Substitutions in a nanobody against a bacterial AMMECR1 domain-containing protein

The target is a bacterial AMMECR1 domain-containing protein, and the binder is a nanobody (VHH). All structures and binding outcomes here are computed predictions rather than measured results.

Target sequence: MSAGHPTVQIARETLERFYNDGVIHVPDIALPPDLPARAGAFVSLHKRDTDELRGCVGTVEPTQATLAEEIAMNALAAALRDPRFVPVHPSELPNLRIKVDVLSPPERVASLDDLDPRRYGVIVQQGLLRGLLLPDLPGVDDVETQVAIAMQKAGIRPGTPVDLYRFEVLRFSE

Starting nanobody: DVQLQESGGGLVQAGGSLRLSCAASGSTAGFFAWGWWRQAPGKEREFVARILGGRIPQLADSVKGRFTISIDSAENTLALQMNRLKPEDTAVYYCFAAAVRNYWGQGTQVTVSS

Residues are numbered sequentially along each chain, not by an antibody scheme. In the starting model, F32 of CDR1 sits among target F18, I24, M73, L76, A77, L80 and R81, a mostly helical and hydrophobic patch, and binder A33 also meets F18. In CDR2, R50 hydrogen-bonds to the backbone of target Y19, L52 lies against target F18, Y19 and P90, R55 and I56 rest on target P87, and Q58 reaches target P90. Framework W37 and CDR3 residues F96, A98 and N102 line the target loop from D21 to I24, with N102 hydrogen-bonded to the I24 backbone. This design is the first running best.

Step 1. With L52→S in CDR2, the nanobody is expected to be a stronger binder. Serine keeps the contact with target F18 but gives up Y19 and P90. Elsewhere, binder R50 gains target G22 and binder A98 loses F18. Shedding hydrophobic contact is not an obvious route to a gain, and the contacts leave this one unexplained. S52 enters the running best.

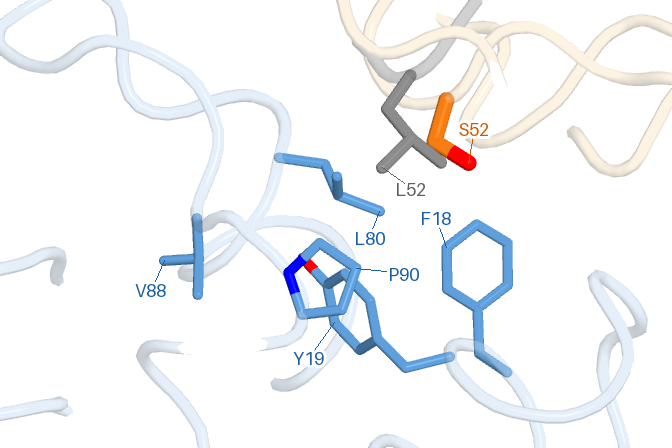
L52→S near target F18, Y19 and P90, with the old side chain in gray, the new one in orange and target residues in blue. Each close-up shows one of several predicted models, with close polar atoms joined by dashes; the text follows the consensus of the predictions, so the two can differ.

Step 2. I56→S/N102→K underperforms badly in silico, and the model cannot place the variant reliably. In the running best, I56 of CDR2 covers target P87 and H89, while N102 of CDR3 bonds to the target I24 backbone. Serine offers less nonpolar surface, and lysine is a long, charged replacement for a short amide, so either could be responsible. Neither is kept.

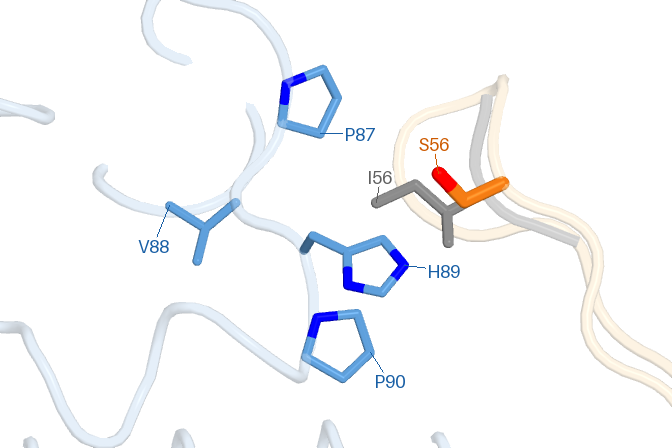
I56→S near target P87 and H89, with the variant laid onto the earlier design's pose.

Step 3. F32→Y/Q58→N is expected to be a much weaker binder, with no trustworthy docked position. Q58 of CDR2 only grazes target Y19 and P90, whereas F32 fills the hydrophobic patch. A hydroxyl that is costly to bury there is the likelier cause, although the paired change cannot establish this. The running best stands.

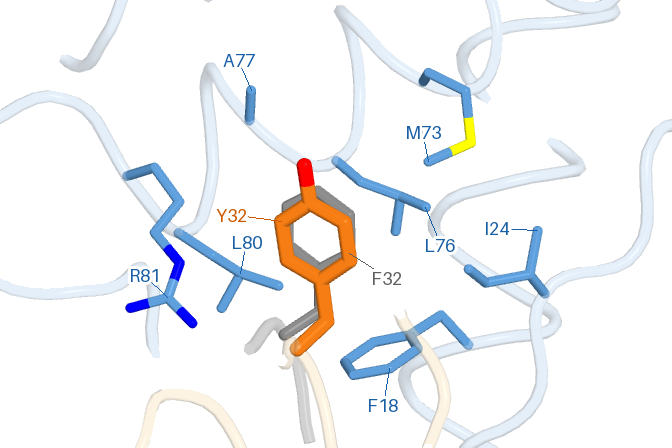
F32→Y among target F18, I24, M73, L76, A77, L80 and R81.

Step 4. R101→M, alone in CDR3, underperforms by a wide margin in silico. Arginine and methionine both make only glancing contact with target I24, so the contacts do not account for the drop. R101 stays.

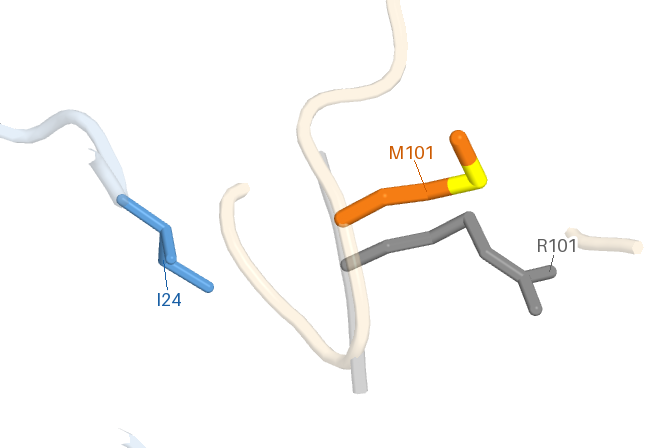
R101→M beside target I24.

Step 5. For F32→Y/G53→Q, far weaker binding is expected. Y32 retains target F18, L76, L80 and R81 but loses I24, M73 and A77, which suggests that it seats less fully than phenylalanine. Q53 in CDR2 merely brushes target L80, R81 and P87. Binder S52 loses target F18, and binder R55 and I56 leave target P87. New hydrogen bonds, from the binder G30 backbone to target R81 and from binder R50 to the target N20 and D21 backbones, apparently fail to compensate. The pair is dropped.

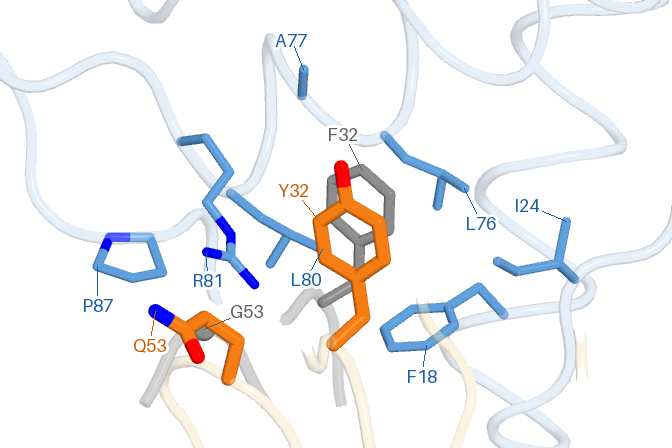
F32→Y/G53→Q near target F18, I24, L76, L80, R81 and P87.

Step 6. A33→H in CDR1 is expected to make a much weaker binder, and the complex no longer settles into a dependable arrangement. The alanine methyl lies directly against target F18. A larger, polar imidazole probably has no room there, so A33 is retained.

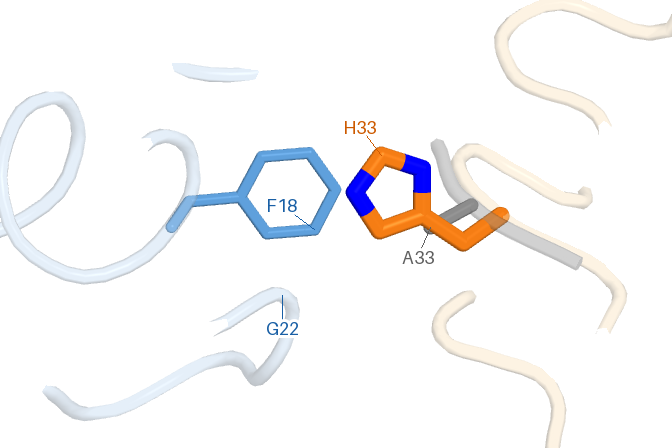
A33→H beside target F18 and G22.

Step 7. I56→V/F96→L/V100→F falls far below the running best in silico, with its placement uncertain. Two contacting side chains shrink: I56 over target P87 and H89, and F96 over target G22 and V23. Meanwhile V100 of CDR3, which only skims target I24 and M73, becomes a bulky ring. Lost packing and crowding are both plausible and cannot be separated. None of the three is kept.

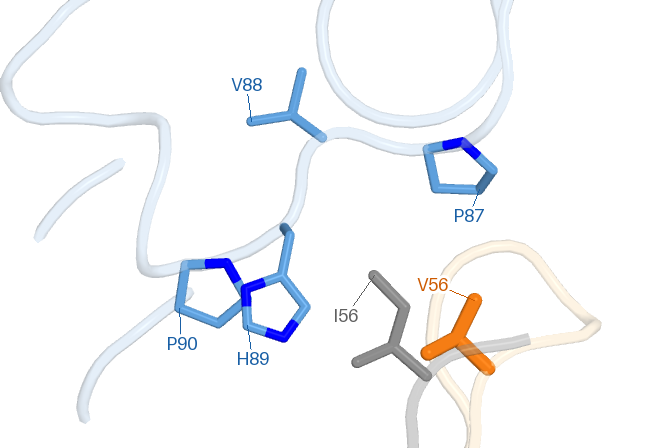
I56→V near target P87, V88, H89 and P90.

Step 8. N102→E on its own gives what is expected to be a far weaker binder. The asparagine lies against target I24 and bonds to its backbone, while glutamate barely reaches target V23. A carboxylate cannot donate a hydrogen bond as an amide can, which may explain the lost anchor. Binder F96 also loses target V23, although binder Q58 gains a bond to the target Y19 backbone. N102 remains.

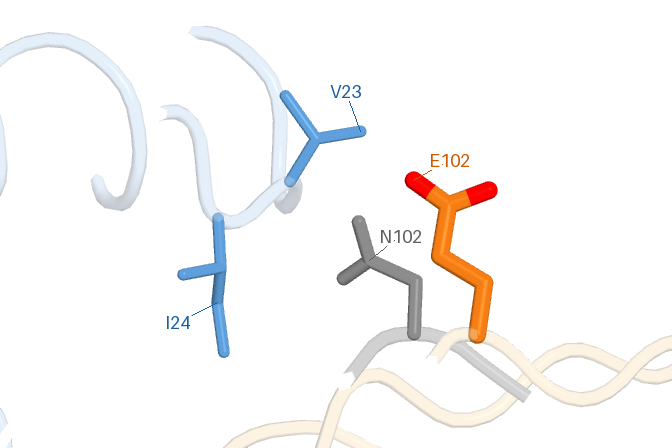
N102→E beside target V23 and I24.

Step 9. G53→N/I56→L/F96→L underperforms heavily in silico. N53 adds only a faint contact with target R81, L56 has no lasting hold on the target, and L96 just skims target G22 and V23. Binder F32, S52 and R55 lose target A77, F18 and P87, respectively. Hydrogen bonds appear from the binder A29 backbone to target R81 and from binder R50 to the target D21 backbone. As in step 5, extra polar contacts seem a poor trade for nonpolar packing. The variant is set aside.

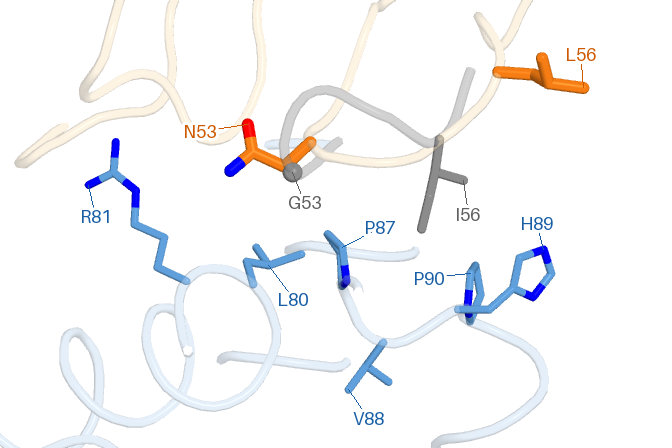
I56→L and G53→N near target L80, R81, P87 and H89.

Step 10. I56→A/V100→S/R101→W performs about level with the running best in silico. A56 lets go of the target, S100 only brushes target M73, and W101 finds a new contact on target V26. Binder R50 trades its bond to the target Y19 backbone for bonds to those of N20 and D21, while binder F32 loses target I24 and S52 loses target F18. The tryptophan may offset these losses. Neither I56 nor R101 is indispensable in this combination, but the running best is unchanged.

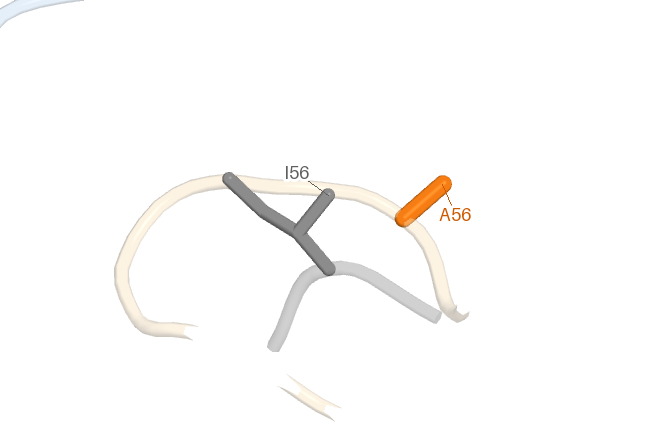
I56→A, with the old binder laid onto the new pose and no target residue close enough to be drawn.

Step 11. G30→R/V100→T outperforms the running best in silico. In CDR1, G30 hardly reaches target R81, whereas R30 lies against it despite their like charges. Arginines can stack, and the added contact may outweigh the repulsion. T100 skims target I24 and M73 much as valine does. The visible change is at position 30, but neither substitution is tested alone. Both are carried forward.

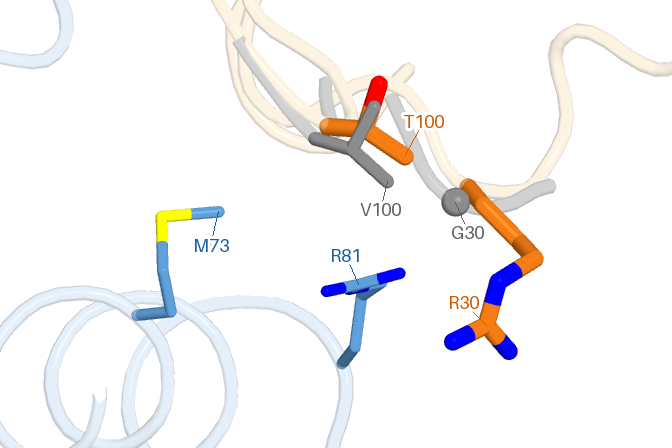
G30→R/V100→T near target R81 and M73.

Step 12. R30→L/S52→L/I56→F is expected to be a weaker binder. L30 removes the like-charge pairing but retains only slight contact with target R81. L52 adds target Y19 to its F18 contact, and binder A98 regains F18. F56 keeps target P87 and exchanges H89 for V86. Looser contact at R81 or a poor fit of the new ring could explain the decline. The step 11 design remains the running best.

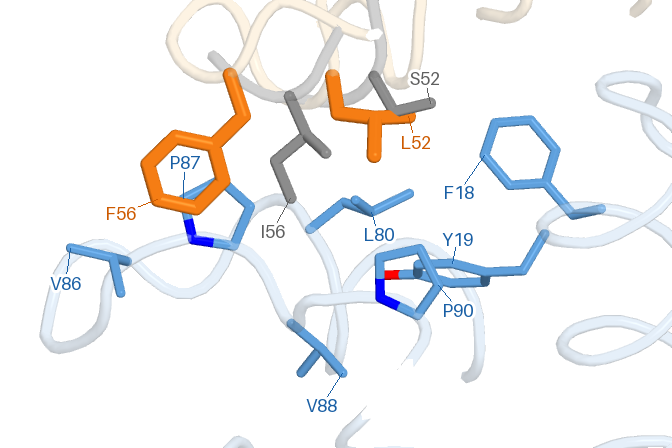
I56→F and S52→L near target F18, Y19, V86 and P87.

Step 13. F96→W alone underperforms severely in silico, leaving no credible binding position. Phenylalanine rests on target G22 and V23, and in this background the larger indole may not fit against that loop. The substitution is not adopted.

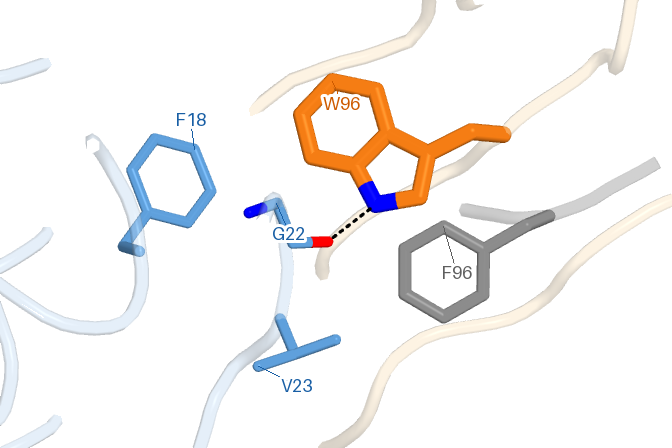
F96→W beside target F18, G22 and V23.

Step 14. R30→L/S52→L/F96→W is expected to be a stronger binder. L30 now lies against target R81 and hydrogen-bonds to it through its own backbone. L52 covers target F18, Y19 and P90, and W96 spans target F18 and V23. In the framework, W37 gains target G22 and V23, and F47 gains target D21, while binder R50 loses its Y19 bond and its packing against G22. Each of these substitutions appears in step 12 or 13 with a loss, so their value depends on context. The leucines may favor a slightly different seating that accommodates the indole. This becomes the running best.

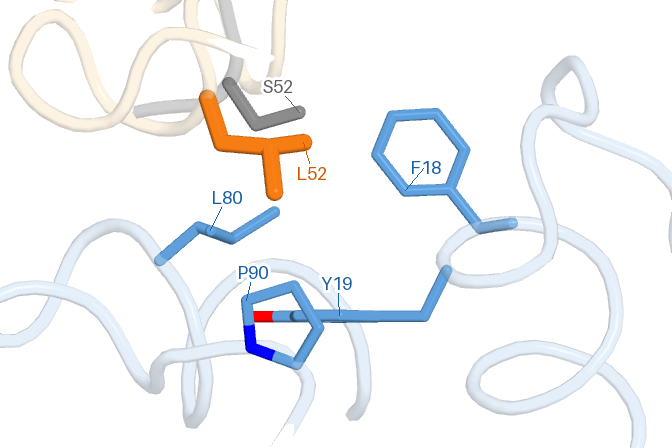
S52→L near target F18, Y19, L80 and P90.

Step 15. F32→W/G53→E/N102→K underperforms by a large margin in silico, and its position on the target is unresolved. It enlarges the ring in the hydrophobic patch, puts a charge near target L80 and P87, and replaces the amide bonded to the target I24 backbone. Any of these could do the damage, and none is kept.

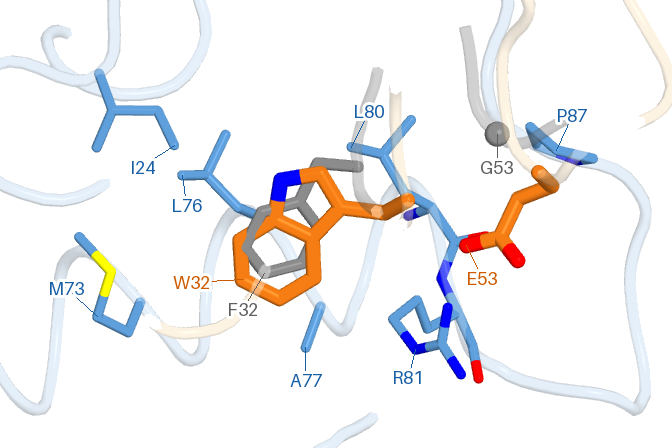
F32→W and G53→E near target I24, M73, L76, L80, R81 and P87.

The best design overall comes from step 14. It differs from the start by G30→L/F96→W/V100→T, with position 52 back at leucine. It is expected to be a much stronger binder than the start, and its interface is modelled with confidence.

Final nanobody: DVQLQESGGGLVQAGGSLRLSCAASGSTALFFAWGWWRQAPGKEREFVARILGGRIPQLADSVKGRFTISIDSAENTLALQMNRLKPEDTAVYYCWAAATRNYWGQGTQVTVSS

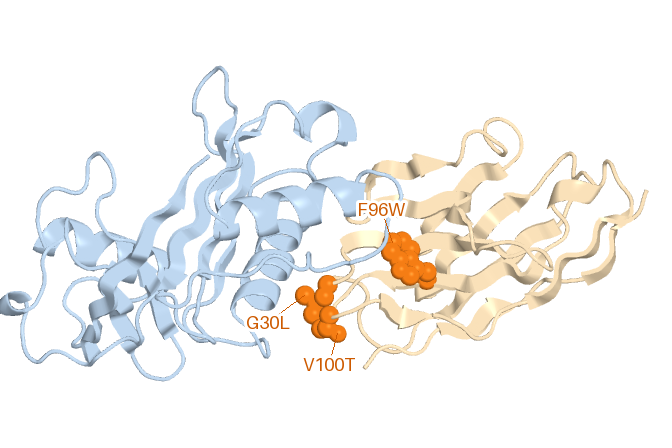
The final complex, with the target in pale blue, the binder in pale orange and side chains that differ from the start as orange spheres.

The predictions favor a binder that covers target F18 and the neighboring helical patch with nonpolar side chains while holding the D21 to I24 loop. Phenylalanine at binder position 32 fills the patch, a small alanine at 33 fits against F18, and asparagine at 102 bonds to the I24 backbone. L30 against target R81, L52 over target F18, Y19 and P90, and W96 over target F18 and V23 are favored as a set. Framework W37, F47 and W104 line the loop, and R50 bonds to the target F18 and G22 backbones. R55 and I56 cover target P87, although alanine at 56 is tolerated in one combination.

The clearest things to avoid, each tested alone, are histidine at 33, methionine at 101, glutamate at 102 and tryptophan at 96 without its accompanying leucines. Variants that replace F32 or G53, or put leucine at 96, also fare poorly in the predictions, though always alongside other substitutions.